Computed nanobody replacements against a bacterial ribosomal-protein-alanine N-acetyltransferase

The target is ribosomal-protein-alanine N-acetyltransferase from bacteria, and the binder is a nanobody.

Target sequence: MVIRETERLVLRELAPGDAVELFRIYSDPEVMRFMGAGPVSVEQERAGIESHIQNSYARHGYGLWGVVERESGTLIGRCGLLSCELHARAETEISYLLDRPYWRQGYASEACRAIMSMAFDELRLPRLLAFVAPANVASRRVAERLGCRQIGEAQYKQFGVVELFEGLRVEG

Starting nanobody sequence: QVQLVESGGGLVQPGRSLRLSCAASGYFYGFNTEAWYRQAPGKQRELVASISKLGDTKYADSVKGRFTISRDNGKNTVYLQMNSLKPEDTAVYYCNVKDTDYWGQGTQVTVSS

Predicted complex (target, then binder):
């Protein structure tokens, strides 16, 4: 199901068949530098997608969506929203991951901006959080270009202490 | 498929300690909150402790001050340190990713003389 279209991208729900291409993307150690261990097989990725459909899309109405380059029809990554808790309050995290050939071309900002618009205008979320490993300069720059500001630090699973960014709805 | 594997259960005397481990494999899609539940025979499963991906912890009143949940950020593993164990802590302990159908097989903890 198509979620959003942008100038160069189609954002759509992942399907189990996307596991082949996502497994290939996750097999690049540079792509996964700040993500920890990826799936060890296409079958494991497929099971992860099936679980995500049931436990995120169906449960929350949002999740990680496939990022498809419009011109080629190629799945180039995934981007979207994940539920989380901070100080016992429900929050929503924005997250993205793109295949290496598509870095530094504005695709991450383009996808995330569309997702932020949907999050604030349709899902009516009060804010979004982003978690950035201190060494992940590229993700920090994306967060800043989206208008997010650093509001502190947080403990995050496999990365330990990360930079905590907040994105707020812009009035007007 | 995501798998959660509990370990560390056993038979111990009252007042002793055990450390449970829950190792997750194969899943990296944004685990939210990981939790330990327990179920004694004939009882409903109850939350014991939880830890969010951001490190916020919660505890059942019956274990507060005795149990500590923690995470090894390098291994996708959650621990439950259980101190000052009592007979009423006897149960099968399960780990779970909150609001999902992912559960471990359970590990038996028995506290008796």
């Amino acid at each position: 199901m198509v979620i959003r279209e942008t100038e160069r991208l189609v954002l759509r729900e992942l399907a189990p068949g996307d596991a082949v291409e996502l497994f290939r993307i996750y097999s690049d150690p540079e792509v996964m530098r700040f993500m920890g261990a990826g799936p060890v097989s296409v079958e494991q990725e497929r099971a992860g997608i099936e679980s995500h459909i049931q436990n995120s899309y169906a449960r929350h109405g949002y999740g990680l969506w496939g990022v498809v380059e419009r011109e080629s029809g190629t799945l180039i990554g995934r981007c979207g929203l994940l539920s989380c808790e901070l100080h016992a309050r429900a929050e929503t995290e924005i997250s993205y991951l793109l295949d290496r050939p598509y870095w530094r071309q504005g695709y991450a900002s383009e996808a995330c901006r569309a997702i932020m618009s949907m999050a604030f205008d349709e899902l009516r979320l009060p804010r979004l959080l982003a978690f950035v490993a201190p060494a992940n300069v590229a993700s920090r720059r994306v967060a800043e270009r989206l208008g997010c500001r650093q509001i502190g630090e947080a403990q995050y699973k496999q990365f330990g202490v990360v930079e905590l960014f907040e994105g707020l709805r812009v009035e007007g | 498929q995501v798998q959660l594997v509990e370990s560390g259960g056993g038979l111990v005397q009252p007042g002793r300690s055990l450390r449970l481990s829950c190792a997750a494999s194969g899943y990296f899609y944004g685990f939210n909150t990981e939790a330990w539940y327990r179920q004694a025979p004939g009882k409903q499963r109850e939350l014991v402790a939880s830890i969010s991906k951001l490190g916020d912890t919660k505890y059942a009143d019956s274990v507060k001050g005795r149990f500590t949940i923690s995470r090894d950020n390098g291994k996708n593993t959650v621990y439950l340190q259980m101190n000052s164990l009592k007979p009423e802590d006897t149960a099968v302990y399960y780990c779970n990713v909150k609001d999902t159908d992912y559960w471990g097989q359970g590990t038996q903890v028995t506290v008796s003389s």

Every structure and every binding effect described here is computed, and only experiments could confirm them.

The first candidate, numbered like all the others by simple position along each chain, carries the replacements L54K and T100Q. It is predicted to be neutral, so the starting nanobody remains the working design. In that design L54, in the second binding loop (CDR2), rests against the target's L86, F131 and Y156, while T100, in the third loop (CDR3), touches the target's N55. K54 keeps no lasting contact. Q100 sits against Q155 and K157, and its side chain hydrogen-bonds to the backbone of Y156 and K157. The polar contacts gained by the longer glutamine may offset the greasy contacts lost at 54. The nanobody also settles in a different pose, which limits a residue-by-residue comparison.

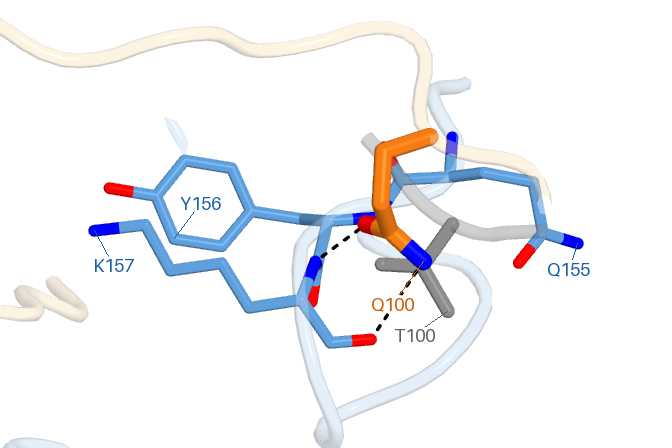
T100Q near the target's Q155, Y156 and K157, with the old side chain in gray, the new one in orange and the target's residues in blue; the old binder is laid onto the new pose. Here and below, any dashes link polar atoms that lie close in one sampled model; the discussion ignores those that don't recur across predictions.

The next candidate combines Y29H, F31T, K53S and D56Y. Its predicted binding is weaker, and the working design is unchanged. Y29, in the first loop (CDR1), hydrogen-bonds to the target's E45 and lies against G48, I49 and L64; F31 rests on K157. In CDR2, K53 forms a salt bridge with E93, its side chain hydrogen-bonds to the backbone of S83, and it also contacts C84, Y156 and K157. D56 uses its side chain to hold the backbone of H87. The model finds no dependable placement for the new side chains, so their contacts cannot be read. One likely contributor is K53S, since serine has no charge to pair with E93, but four changes arrive together and none can be singled out.

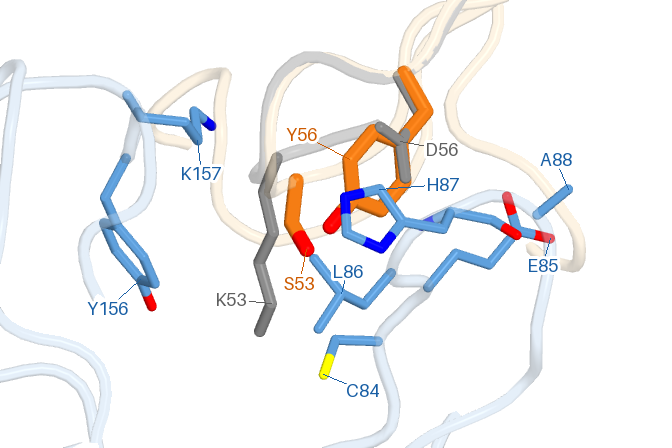
D56Y and K53S near the target's C84, E85, L86, H87, A88, Y156 and K157, with the variant laid onto the earlier design's pose.

S52R and D99E come next, and this pair is predicted to destabilize the complex. The working design is kept. S52 in CDR2 only grazes the target's E85, whereas D99 in CDR3 makes a hydrogen bond from its backbone to R59. Neither replacement has a trustworthy modelled position. An arginine near E85 might look attractive on charge alone, and glutamate keeps the charge of aspartate, so the old contacts do not explain the loss. The added length of both side chains may be part of it.

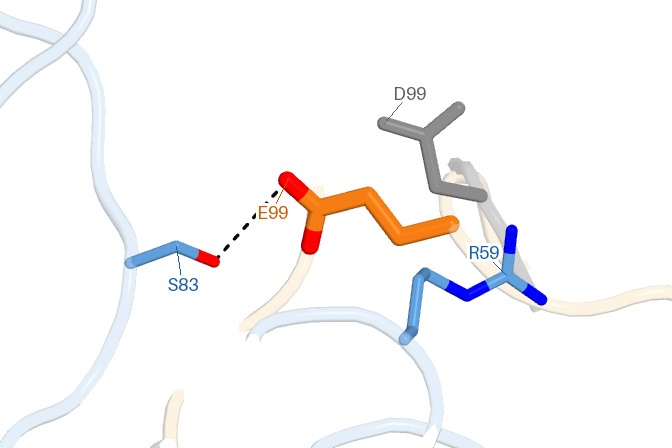
D99E near the target's R59 and S83.

A candidate with G26S, F28L, F31L and G55I is predicted to bind about as tightly as the working design, which therefore stands. Three of these positions are in CDR1, and G55 is in CDR2. S26 stays at the edge of the target's Q44, as G26 does, and neither F28 nor L28 has a lasting contact here. L31 loses most of the contact that F31 has with K157, while I55 now lies against Q155 and K157, which G55 hardly reaches. The new nonpolar surface at 55 may compensate for what is given up at 31.

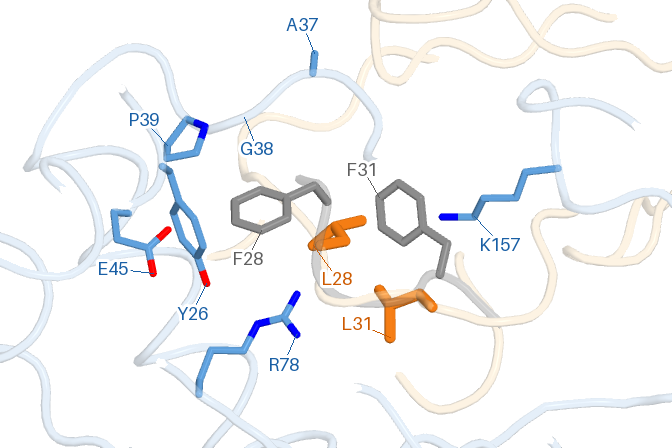
F31L and F28L near the target's Y26, A37, G38, P39, E45, R78 and K157.

F28L returns, this time paired with Y102G, and the modelled interaction is neither stronger nor weaker. The working design does not change. L28 now reaches the target's Y26, M32, G38 and P39, where F28 has no steady partner. At the far end of CDR3, G102 has no side chain with which to keep the hydrogen bond Y102 makes to S51, and framework residue N73 lets go of Q158. A fair inference is that leucine's nonpolar contacts balance these losses.

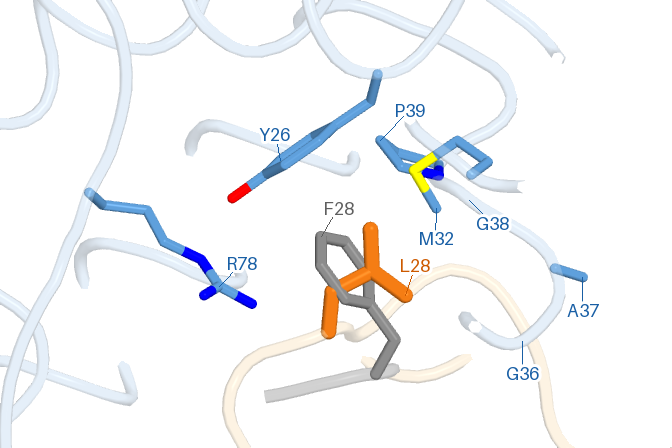
F28L near the target's Y26, M32, G36, A37, G38, P39 and R78.

With Y29I and L54Y together, predicted binding is much weaker, and the working design is retained. Y29 supplies the hydrogen bond to E45 and broad contact with G48, I49 and L64; L54 sits among L86, F131 and Y156. No reliable placement emerges for either new residue. Isoleucine can fill space but its side chain cannot hydrogen-bond to E45, which may account for some of the damage. How much Y54 adds to it is unknown.

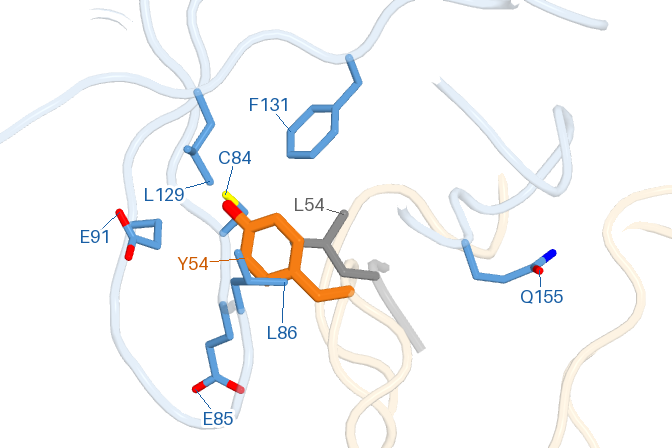
L54Y near the target's C84, E85, L86, E91, L129, F131 and Q155, with the variant laid onto the earlier design's pose.

F31W and N32D, neighbors in CDR1, form the following candidate. The pair is predicted to be beneficial and becomes the working design. W31 only skims K157, where F31 rests more firmly. N32 is merely close to the target's S83, but D32 contacts C84 and its side chain hydrogen-bonds to the backbone of E85. Elsewhere, Y27 picks up a hydrogen bond to E45, and K53 gains one to Y156 while leaving C84. The new polar contact at 32 is the more plausible source of the improvement, although the two replacements are not tested apart.

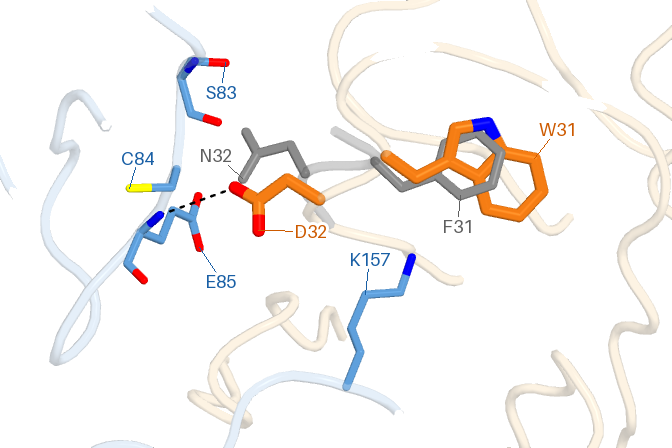
N32D and F31W near the target's S83, C84, E85 and K157.

On that background, S52T, K53R, L54F and Y102I are introduced together. This candidate is predicted to bind more tightly, and all four replacements are carried forward. T52 rests on E85, which S52 only brushes. R53 reproduces K53's salt bridge with E93, its hydrogen bond to Y156 and its contacts with K157. F54 keeps L54's neighbors L86, F131 and Y156 and adds C84 and E85. I102 gives up the hydrogen bond to S51, D101 gains one to N55, and Y27 loses its contacts with E45. The larger, flat ring at 54 probably helps by covering more of the target, but the credit belongs to the group.

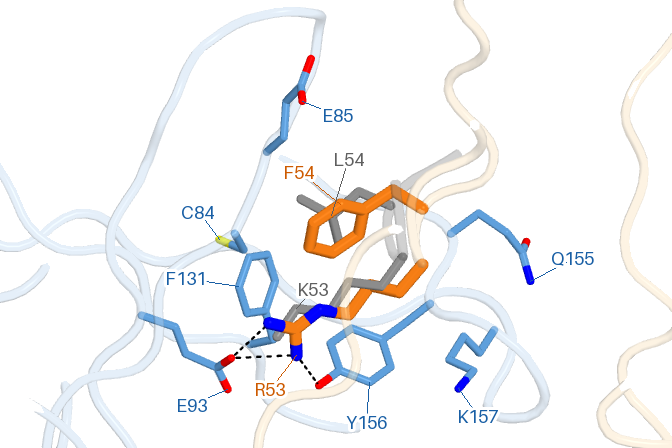
K53R and L54F near the target's C84, E85, E93, F131, Q155, Y156 and K157.

G55D and K58F, both in CDR2, give a candidate predicted to be neutral, so the working design is held. D55 comes near Q155 without settling on it. K58 forms a salt bridge with the target's E85 and touches A88; F58 has no lasting contact, as expected of an uncharged ring that cannot pair with an acid. The contacts do not show why losing that salt bridge costs so little here.

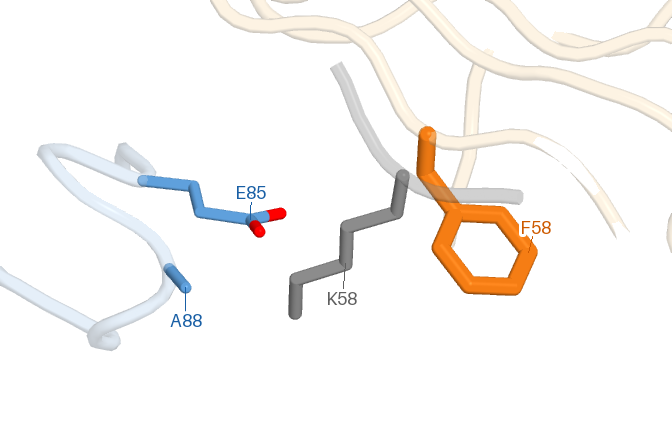
K58F near the target's E85 and A88.

D32I and D101T are tried next, and the complex is predicted to be strongly destabilized. The working design keeps both aspartates. D32 contacts C84, and its side chain hydrogen-bonds to the backbone of E85; I32 has no steady contact at all. T101 preserves both hydrogen bonds that D101 makes to N55, one from the backbone and one from the side chain. W31 gains contact with Y156, while F54 loses C84. The contacts therefore point to position 32, where a nonpolar side chain cannot replace the lost hydrogen bond, though the pair is not separated.

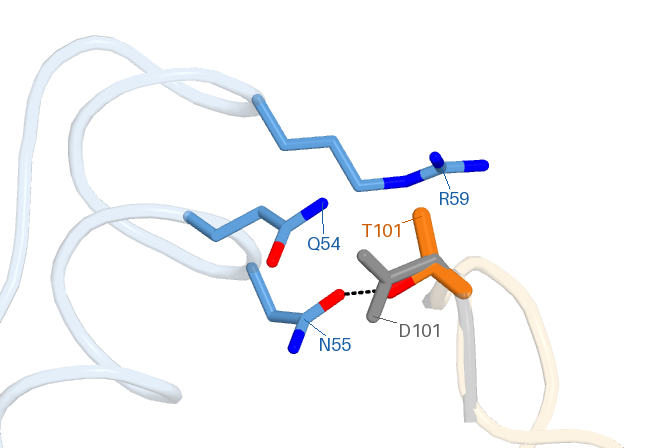
D101T near the target's Q54, N55 and R59.

Four replacements, F28H, Y29L, D56N and D101R, make up another candidate. It is predicted to be strongly deleterious, and none is adopted. In the working design F28 now lies against S51 and N55. Y29 hydrogen-bonds to Y26 and E45 and touches I49, H52 and L64. D56 holds the backbone of H87, and D101 binds N55. The variant has no dependable pose from which to read new contacts. Leucine's inability to hydrogen-bond to Y26 or E45 is a reasonable partial explanation, but the shares of the other three cannot be told.

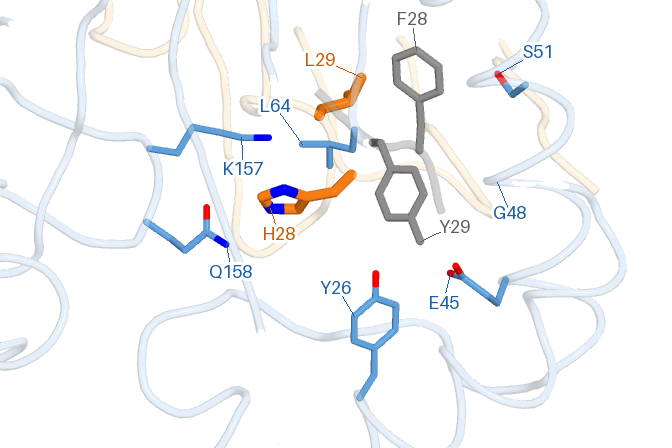
Y29L and F28H near the target's Y26, E45, G48, S51, L64, K157 and Q158, with the variant laid onto the earlier design's pose.

F28S and Y29F give a smaller change to the same stretch of CDR1. Predicted binding is far weaker again, and the working design survives intact. S28 loses F28's contacts with S51 and N55. F29 still reaches H52 and L64 but no longer contacts Y26 or I49, and both hydrogen bonds, to Y26 and E45, are gone. Further away, K98 drops its salt bridge with E85, Y27 leaves Q44 and K58 leaves A88. Phenylalanine keeps tyrosine's ring but lacks its hydroxyl, so the ring alone appears not to be enough at 29, with the loss at 28 possibly contributing.

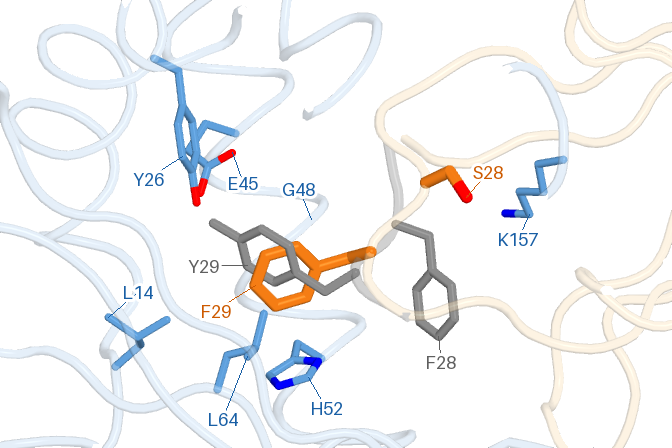
Y29F and F28S near the target's L14, Y26, E45, G48, H52, L64 and K157.

Next come G30V, W31D, D56Q and D101Y. The modelled interaction becomes much weaker, and the working design is not altered. G30 and W31 have only marginal contact, with L82 and K157 respectively, while D56 holds H87 and D101 holds N55. None of the new side chains is placed with confidence. V30 and Y101 both add bulk, which may be hard to accommodate, but the contacts cannot show which replacement does the harm.

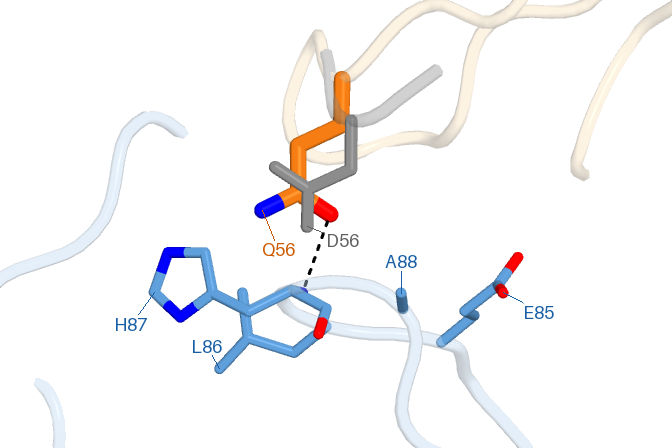
D56Q near the target's E85, L86, H87 and A88.

D56Q appears again, now beside G55D. This pair is predicted to stabilize the complex and becomes the working design. Q56 keeps D56's side-chain hydrogen bond to the backbone of H87 and its contact with that residue, and adds a hydrogen bond to H87 itself. D55 only approaches Q155, and K58 gives up A88. Glutamine's longer polar side chain plausibly suits H87, although D55 may contribute. The earlier failure with Q56 came in the company of three other changes, so it does not contradict this.

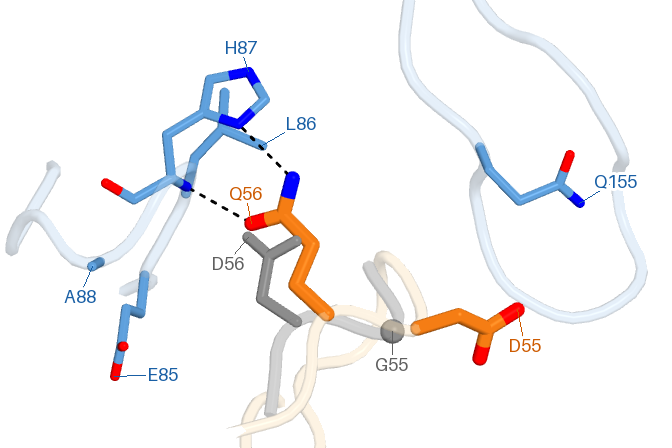
D56Q and G55D near the target's E85, L86, H87, A88 and Q155.

G26F and K98E then meet in one candidate, which is predicted to bind far more weakly and leaves the working design as it is. F26 gains contact with A47, V2 with S51 and Y29 with E45, and Y27 forms a backbone-to-backbone hydrogen bond with Q44. Against this, F28 loses S51 and N55, T52 loses E85, and K98's salt bridge with E85 disappears. Putting an acid where a base faced E85 likely replaces attraction with repulsion, while the bulk of F26 may help displace F28.

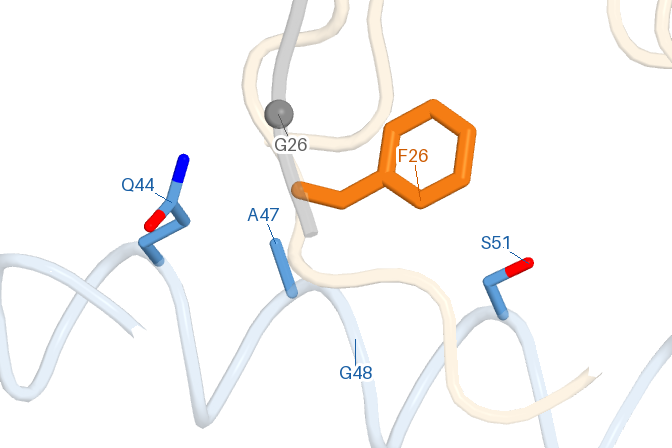
G26F near the target's Q44, A47, G48 and S51.

The best design overall is therefore the one with G55D and D56Q added to the earlier gains. It differs from the starting nanobody by F31W, N32D, S52T, K53R, L54F, G55D, D56Q and Y102I, and its predicted binding is far stronger than the start's, with moderate confidence in the modelled interface.

Final nanobody sequence: QVQLVESGGGLVQPGRSLRLSCAASGYFYGWDTEAWYRQAPGKQRELVASITRFDQTKYADSVKGRFTISRDNGKNTVYLQMNSLKPEDTAVYYCNVKDTDIWGQGTQVTVSS

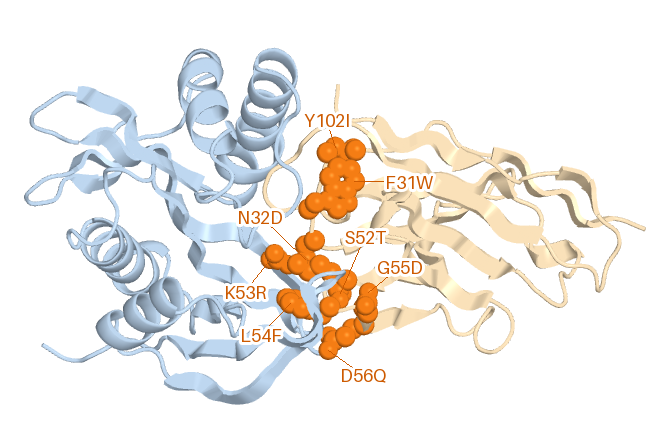
The whole final complex, with the target in pale blue, the binder in pale orange and the side chains that differ from the start shown as orange spheres.

Taken together, the predictions favor a binder that meets this target with well-placed polar and charged groups around a nonpolar center. At 29, tyrosine is the residue to keep: histidine, isoleucine, leucine and phenylalanine all appear in weaker candidates, always with other changes, and tyrosine alone is seen bonding to Y26 and E45. At 32, aspartate suits the backbone of E85, and isoleucine looks unsuitable. At 53, a positive charge facing E93 is favored; lysine and arginine make much the same contacts, while serine appears in a weaker candidate.

Position 54 calls for a nonpolar side chain against L86, F131 and Y156, with phenylalanine in the best design. Lysine there is neutral only alongside T100Q and a shifted pose, and tyrosine comes with a large loss shared with Y29I. At 56, a side chain that can hydrogen-bond to H87 is favored, and glutamine does this best when paired with D55. At 98, a positive charge toward E85 seems worth keeping and an acid worth avoiding. Small residues suffice at 52, where threonine does well and arginine does not.

Other positions are less settled. Aspartate at 101 bonds to N55, but every change there comes with others, and threonine keeps the same bonds. Position 28 tolerates leucine in the starting background, whereas histidine and serine accompany large losses later. Positions 55 and 58 look more permissive, and 102 can lose its hydrogen bond to S51 without an evident penalty. The broadest caution is against giving up a polar contact at 29 or 32 for a purely nonpolar side chain, or reversing the charge that faces E85.